The target is the sulfur carrier subunit of molybdopterin synthase from Acidobacteriaceae, a small protein that supplies sulfur for making the molybdenum cofactor. The site spans several strands and their neighboring loops, and the binder is a helical, 65-residue minibinder.

Target sequence: MRVLYFGVLKDVVGREREEVELAEGSSVAILLESIQQRQQTRPKLWASIAVAVNQEYVRPDILLHEGDEVALLPPVSGGLGEDYRCMSR

Starting binder: SPEKIAEFKRLAEELWRRAGSSDEPARRFRAIIKGLESGRLVYSSSELSKLIRMAKRALKRVLAQ

Co-folded model of the target and the binder:
């Protein structure tokens, strides 16, 4: 599946997109755990992101399939407090 | 891209009018608009295009109900 990083997440991860391979039937929650383990920084950021699969916001229990597009979007305000008022690029 | 921000805002406002505060995408898009208008949030042209597609999809869902 293809993962797209929006806004400040690009700076945190160091790329705009990546191909991620997961076992068939893995959930969005499994994908997020995999990414968070690799980053090991800013756990409150990762706990507060929104996820869209194929252009629809989803809950973490939704199952992923090969060819899915998964967009990760940072919180706008309330999720991380005031520290994310800097430019997101 | 001021034009893309304006289009996203139009779609997000229409979604809010139809689906209201109980609709999670409507709430999220509205928060994004507030961030964009205040300057706290900056998205690229390509990210705005993706947001527009997401808003169109959410609006189609609501109109099909």
């Amino acid at each position: 599946m293809r993962v797209l990083y929006f806004g400040v997440l690009k700076d945190v991860v160091g790329r705009e997109r990546e191909e991620v391979e997961l076992a068939e039937g893995s959930s969005v929650a499994i994908l997020l755990e995999s990414i968070q383990q690799r980053q090991q920084t800013r756990p409150k950021l990762w706990a507060s992101i929104a996820v869209a699969v194929n252009q629809e916001y989803v809950r973490p229990d939704i199952l992923l399939h090969e060819g899915d597009e998964v967009a990760l979007l940072p919180p706008v305000s309330g999720g991380l407090g005031e520290d994310y008022r800097c430019m997101s690029r | 891209s001021p034009e893309k921000i304006a289009e996203f805002k139009r779609l997000a406002e229409e979604l809010w009018r139809r689906a209201g505060s109980s609709d999670e995408p409507a709430r999220r898009f509205r928060a994004i608009i507030k961030g964009l208008e205040s300057g706290r949030l900056v998205y690229s042209s390509s990210e705005l295009s993706k947001l527009i597609r997401m808003a169109k999809r959410a609006l189609k869902r609501v109109l099909a109900q």

At the start, the binder's second helix rests on target Tyr57 and Val76. Its third helix runs from target Phe6 and Lys10 to the polar loop residues Asn54, Gln55 and Glu56. All structures and binding effects here are model predictions, so experiments might show something different.

## Trial 1: P25A

Q: Binder Pro25, in the second helix, rests against target Tyr57. Is P25A predicted to help or hurt?

A: It helps, and this variant becomes the template, the best design so far and the base for further substitutions. Ala25 keeps the same contact, so the gain may come from alanine's greater ease in forming a helix.

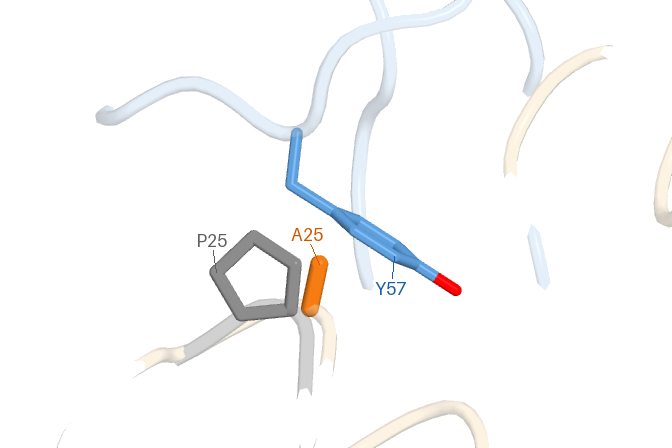
P25A beside target Tyr57, with the old side chain gray, the new one orange and target residues blue. In every panel, a dashed line is a polar contact in that particular model; a bond that most other predictions lack is treated as absent in the text.

## Trial 2: R28Q+I32T

Q: In the second helix, Arg28 lies against target Ala50 and Tyr57, while Ile32 grazes target Tyr57 and Val76. Should R28Q+I32T bind worse than the template?

A: No, it is predicted to bind better and becomes the template. Gln28 keeps only target Tyr57, and Thr32 touches as lightly as isoleucine. Binder Leu41 and Tyr43 reach target Pro74, while some contacts with target Leu4, Phe6 and Val76 disappear. Smaller, uncharged polar side chains may let the binder settle differently, but neither substitution can be credited alone.

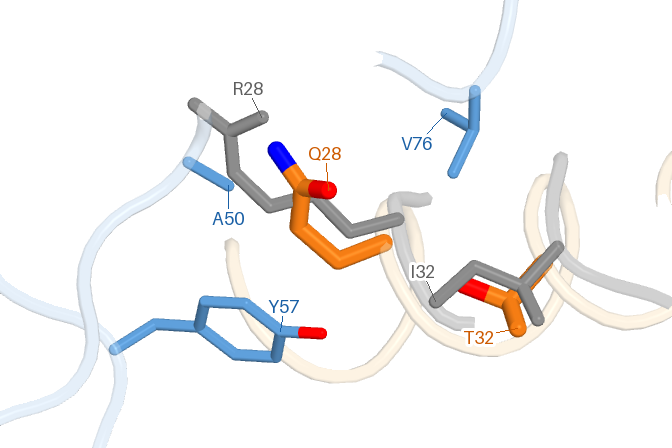
R28Q+I32T with target Ala50, Tyr57 and Val76.

## Trial 3: E24P

Q: Binder Glu24, in the second helix, only brushes target Tyr57. Does E24P leave predicted binding better or worse?

A: Neither; it looks about equal, and the template stays. Pro24 and Gln28 meet target Leu80, and binder Arg27 forms a salt bridge with target Asp83. These contacts toward the target's C-terminus apparently add little.

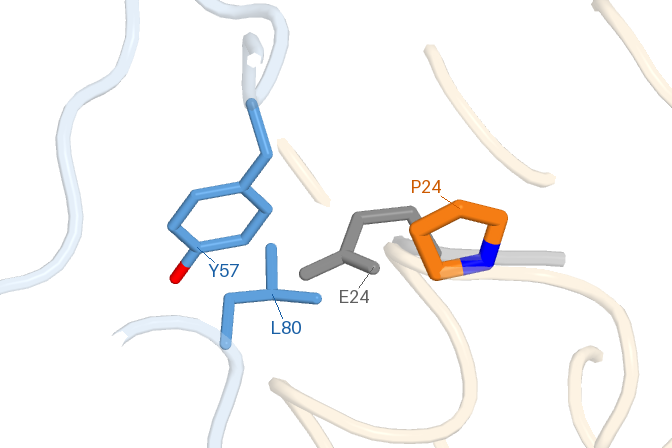
E24P with target Tyr57 and Leu80.

## Trial 4: Q28L+T32F

Q: Binder Gln28 sits against target Tyr57, and Thr32 skims target Tyr57 and Val76. Does Q28L+T32F bring a gain in affinity?

A: No, predicted affinity falls sharply, and the pair is dropped. The model cannot place this binder reliably. A phenyl ring may be too bulky at position 32, though Leu28 could also contribute.

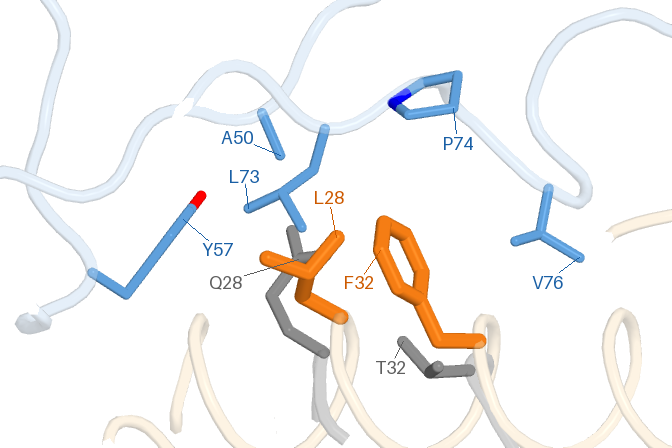
Q28L+T32F with target Ala50, Tyr57, Leu73, Pro74 and Val76.

## Trial 5: G35A+K50F

Q: Gly35, in the binder's second helix, has no stable contact, and Lys50, in the third, lies on target Phe6. Is G35A+K50F expected to help or hurt?

A: It helps greatly and becomes the template. Ala35 reaches target Val76, and Phe50 fits against target Phe6, Gln55 and Ala71. Binder Met54 picks up target Ala52, while Leu41 eases away from target Pro74. The ring probably covers this largely nonpolar patch better than lysine, and alanine may steady the helix, but their shares are unknown.

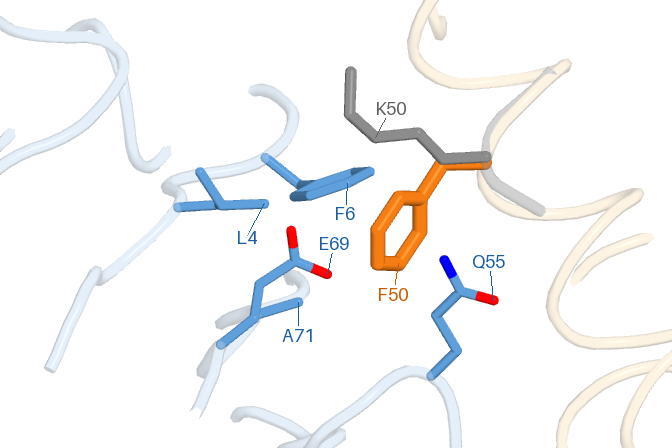
K50F with target Leu4, Phe6, Gln55, Glu69 and Ala71.

## Trial 6: A31I

Q: Binder Ala31, in the second helix, touches target Val76. Should A31I bind worse than the template?

A: Yes, it is predicted to bind worse, so alanine stays. Ile31 meets the same valine and gains no other partner. Its branched side chain may crowd a spot that a methyl group already fills.

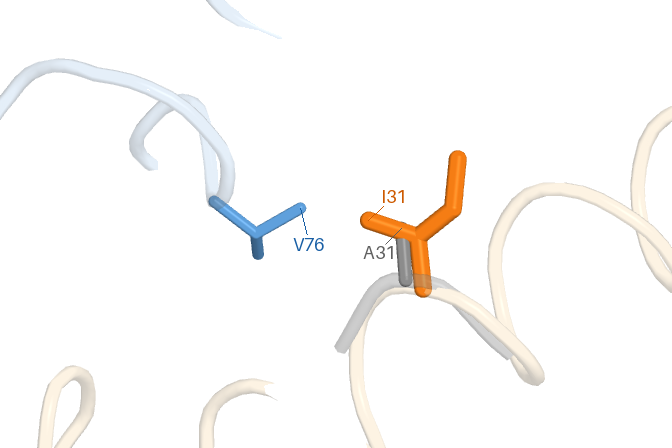
A31I with target Val76.

## Trial 7: E24Q

Q: Binder Glu24 lies just within reach of target Tyr57. Does E24Q make modelled binding better or worse?

A: Neither, and the template is unchanged. Gln24 rests more fully on the tyrosine, but as with proline, removing the charge here seems to matter little.

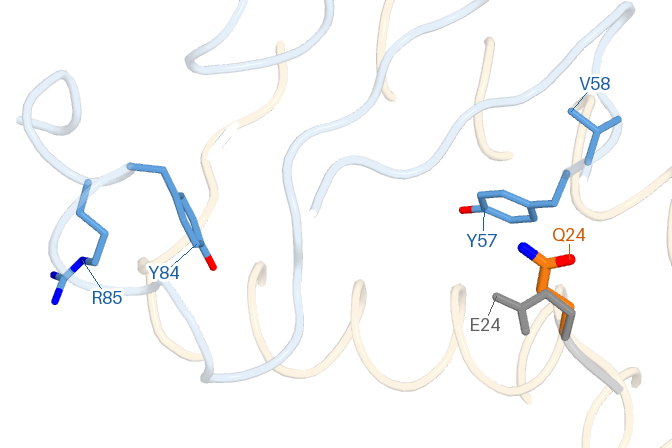
E24Q with target Tyr57, Val58, Tyr84 and Arg85.

## Trial 8: A25S+R57I

Q: Binder Ala25 touches target Tyr57. Binder Arg57, in the third helix, hydrogen-bonds to the backbone of target Asn54 and lies along Gln55 and Glu56. Does A25S+R57I raise affinity?

A: No, predicted affinity is about unchanged, and the template stays. Ser25 only grazes the tyrosine. Ile57 loses the hydrogen bond but still covers target Gln55 and Glu56, which suggests that the bond is dispensable.

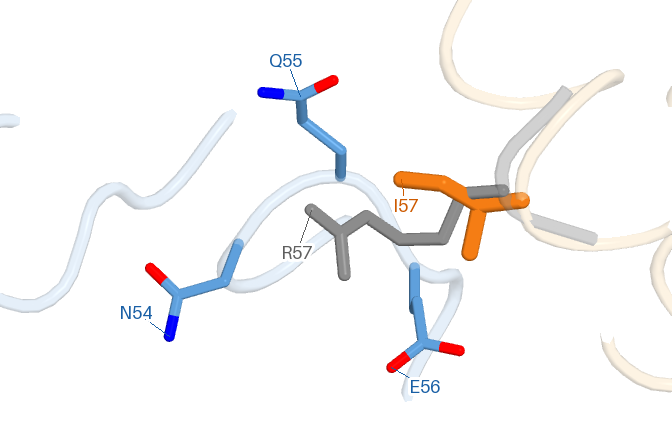
R57I with target Asn54, Gln55 and Glu56.

## Trial 9: A35G+M54F

Q: Binder Ala35 meets target Val76, while Met54, in the third helix, nestles among target Ala52, Gln55 and Tyr57. Is A35G+M54F predicted to help or hurt?

A: It hurts and is not kept. Gly35 loses the valine. Phe54 adds target Glu56 to methionine's partners, while binder Arg57 stops packing there. The missing methyl group or the rigid ring could be responsible, and new contacts elsewhere do not compensate.

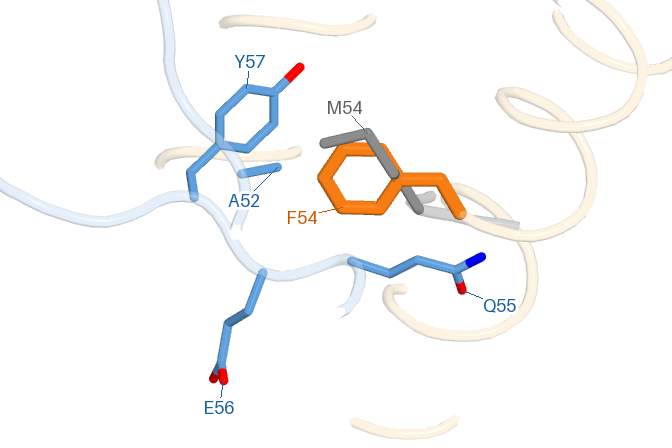
M54F with target Ala52, Gln55, Glu56 and Tyr57.

## Trial 10: R53P

Q: Binder Arg53, in the third helix, makes glancing contact with target Gln55. Should R53P bind worse than the template?

A: Yes, far worse in the prediction, and it is discarded. No dependable bound arrangement emerges. Proline lacks the backbone hydrogen needed for helical hydrogen bonding, so it probably distorts the helix carrying Phe50 and Met54.

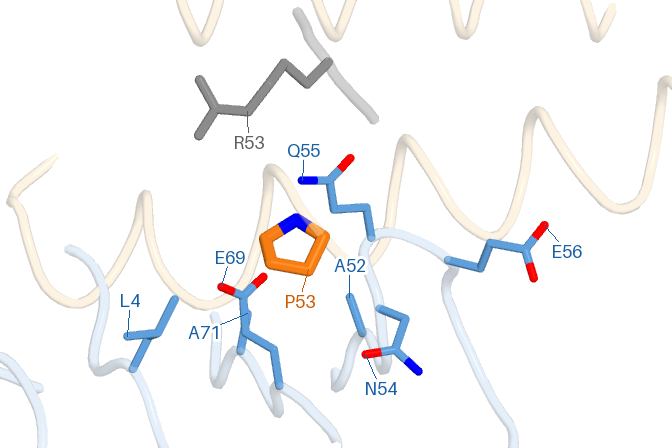
R53P overlaid on the template's pose, with target residues including Asn54, Gln55 and Glu56.

## Trial 11: L41W+F50I

Q: Binder loop residue Leu41 brushes target Pro74 and Val76, and Phe50 covers target Phe6, Gln55 and Ala71. Does L41W+F50I leave predicted binding better or worse?

A: Far worse, so the template stays. The binder's placement is too uncertain to assign contacts. Isoleucine may fail to replace the ring's broad surface, tryptophan may crowd the loop, or both.

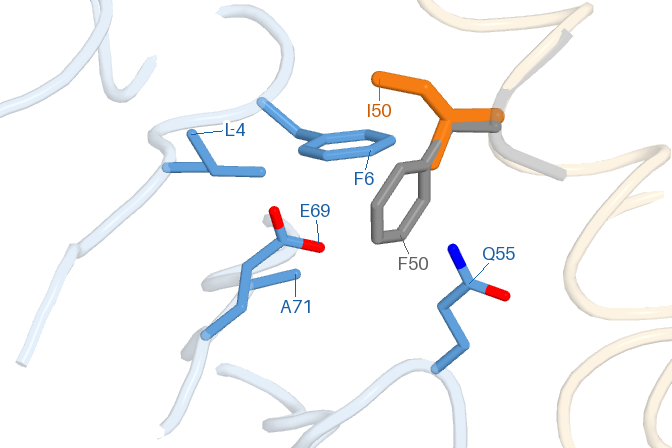
F50I with target Leu4, Phe6, Gln55, Glu69 and Ala71.

## Trial 12: R27L+Y43W

Q: Binder Arg27, in the second helix, has no lasting contact, while loop residue Tyr43 lies against target Phe6, Gly7 and Pro74. Is R27L+Y43W a gain-of-affinity pair?

A: No, it greatly reduces predicted affinity and is dropped. Leu27 stays clear of the target, Trp43 adds target Leu73, and binder Thr32 settles onto target Val76. These contacts do not explain the loss, though the larger ring might strain the loop.

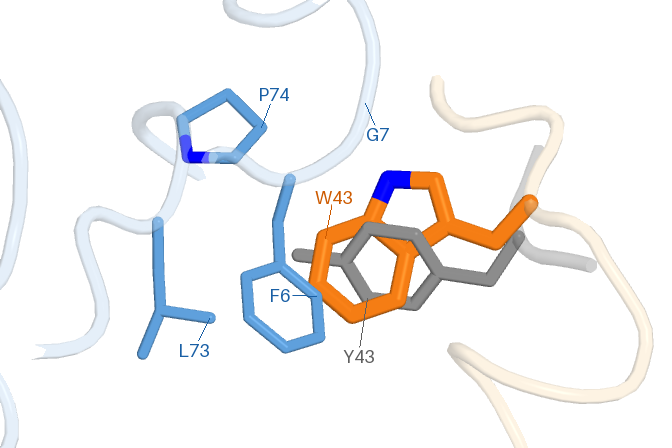
Y43W with target Phe6, Gly7, Leu73 and Pro74.

## Trial 13: Q28R+Y43F

Q: Binder Gln28 contacts target Tyr57, and Tyr43 contacts target Phe6, Gly7 and Pro74. Is Q28R+Y43F expected to help or hurt?

A: Neither, and the template stands. Both new residues keep those partners, and binder Met54 gains target Leu73. Unless the two effects cancel, the hydroxyl of Tyr43 seems unnecessary.

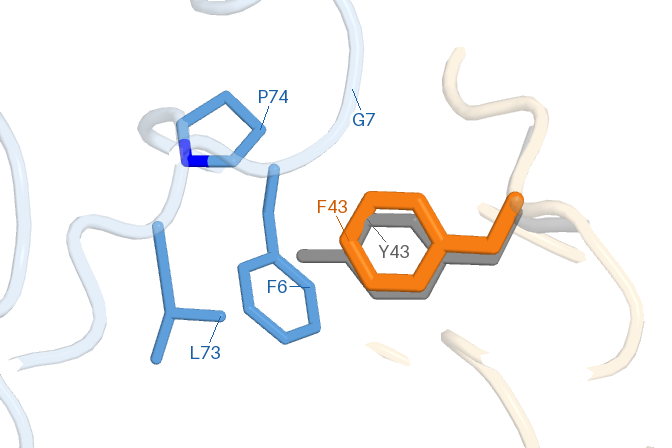
Y43F with target Phe6, Gly7, Leu73 and Pro74.

## Trial 14: R53M+M54Y

Q: Binder Arg53 skims target Gln55, and Met54 fits against target Ala52, Gln55 and Tyr57. Should R53M+M54Y bind worse than the template?

A: Yes, computed binding is far worse, and the pair is set aside. Met53 and Tyr54 both contact only target Gln55, while binder Phe50 loses target Gln55 and Ala71. Together with trial 9, this suggests that rings fit position 54 less well than flexible methionine, though neither trial isolates it.

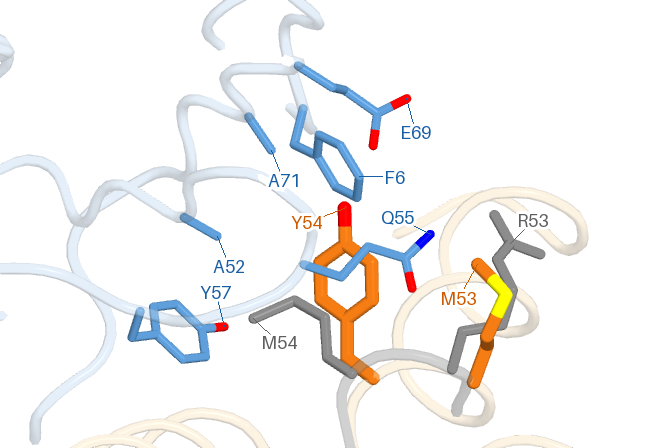
R53M+M54Y with target residues including Ala52, Gln55, Tyr57 and Ala71.

## Trial 15: R27Y+L51I

Q: Binder Arg27 has no regular partner, and Leu51, in the third helix, just reaches target Leu73. Does R27Y+L51I make predicted binding better or worse?

A: Neither; it looks about equal, so the template remains. Neither new residue holds a contact, although binder Phe50 gains target Leu4. Both positions seem peripheral to the interface.

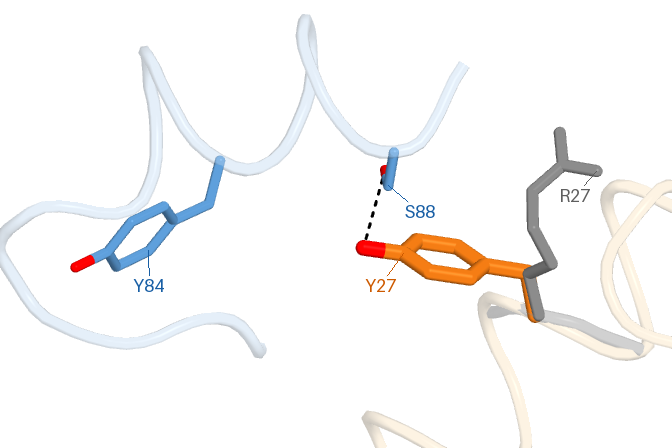
R27Y with target Tyr84 and Ser88.

## Trial 16: A25L+F29L

Q: Binder Ala25 and Phe29, a helical turn apart, both press on target Tyr57. Does A25L+F29L improve affinity?

A: No, predicted affinity drops steeply, and the pair is not kept. Leu25 retains the tyrosine, but Leu29 hardly reaches it. Binder Met54 loses target Ala52, while binder Arg61 gains a salt bridge with target Glu56. Losing the ring at 29 or adding bulk at 25 may unseat this cluster.

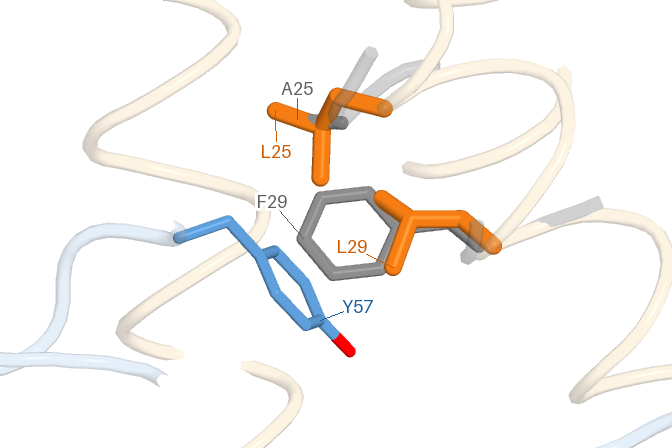
A25L+F29L with target Tyr57.

## Trial 17: T32V+Y43F

Q: Binder Thr32 lightly touches target Tyr57 and Val76, and Tyr43 rests on target Phe6, Gly7 and Pro74. Is T32V+Y43F predicted to help or hurt?

A: It hurts, and the template stays. Val32 sits more firmly on target Val76, Phe43 keeps its partners, and binder Leu41 gains target Pro74, none of which explains the loss. Since Y43F is tolerated in trial 13, losing threonine's hydroxyl is the likelier cause, though it is not tested alone.

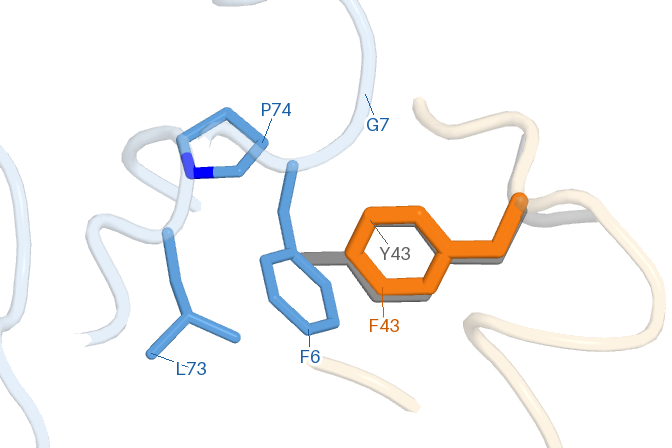
Y43F with target Phe6, Gly7, Leu73 and Pro74.

## The final design

The best design is the template from trial 5, carrying P25A+R28Q+I32T+G35A+K50F. It is predicted to bind far better than the starting binder, with a confidently modelled interface.

Final binder: SPEKIAEFKRLAEELWRRAGSSDEAARQFRATIKALESGRLVYSSSELSFLIRMAKRALKRVLAQ

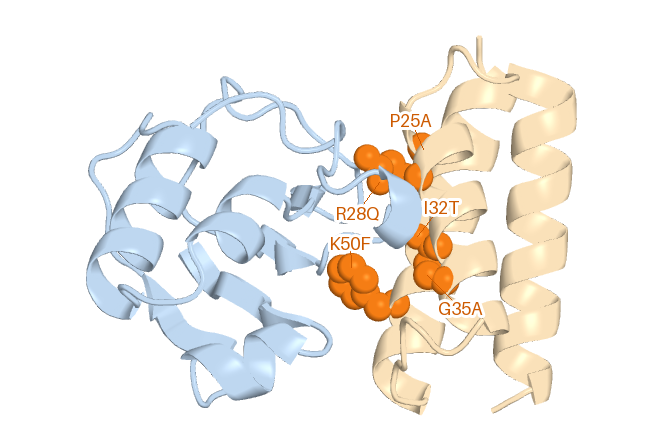
The whole final complex, with the target pale blue, the binder pale orange and side chains that differ from the start as orange spheres.

## What this target wants

The predictions favor aromatic cover around target Phe6 and Tyr57. On the binder, that means phenylalanine at 29 and 50, and tyrosine or perhaps phenylalanine at 43, with flexible Met54 reaching target Ala52, Gln55 and Tyr57. Along the second helix they favor small side chains: alanine at 25 against target Tyr57, alanines at 31 and 35 against target Val76, and polar threonine at 32. Much of this is inferred from paired substitutions.

Binder Glu47 supplies a salt bridge to target Lys10 and a hydrogen bond to the backbone of target Gly7, though its importance is untested. Binder position 57 covers target Gln55 and Glu56 with either arginine or isoleucine.

The predictions argue against proline within the third helix and added bulk at 31. Less certainly, they disfavor rings at 32 or 54, tryptophan at 41 or 43, and aliphatic replacements for Phe29 or Phe50. Extra contacts alone are a poor reason to keep a substitution, since several variants gain them without any predicted benefit.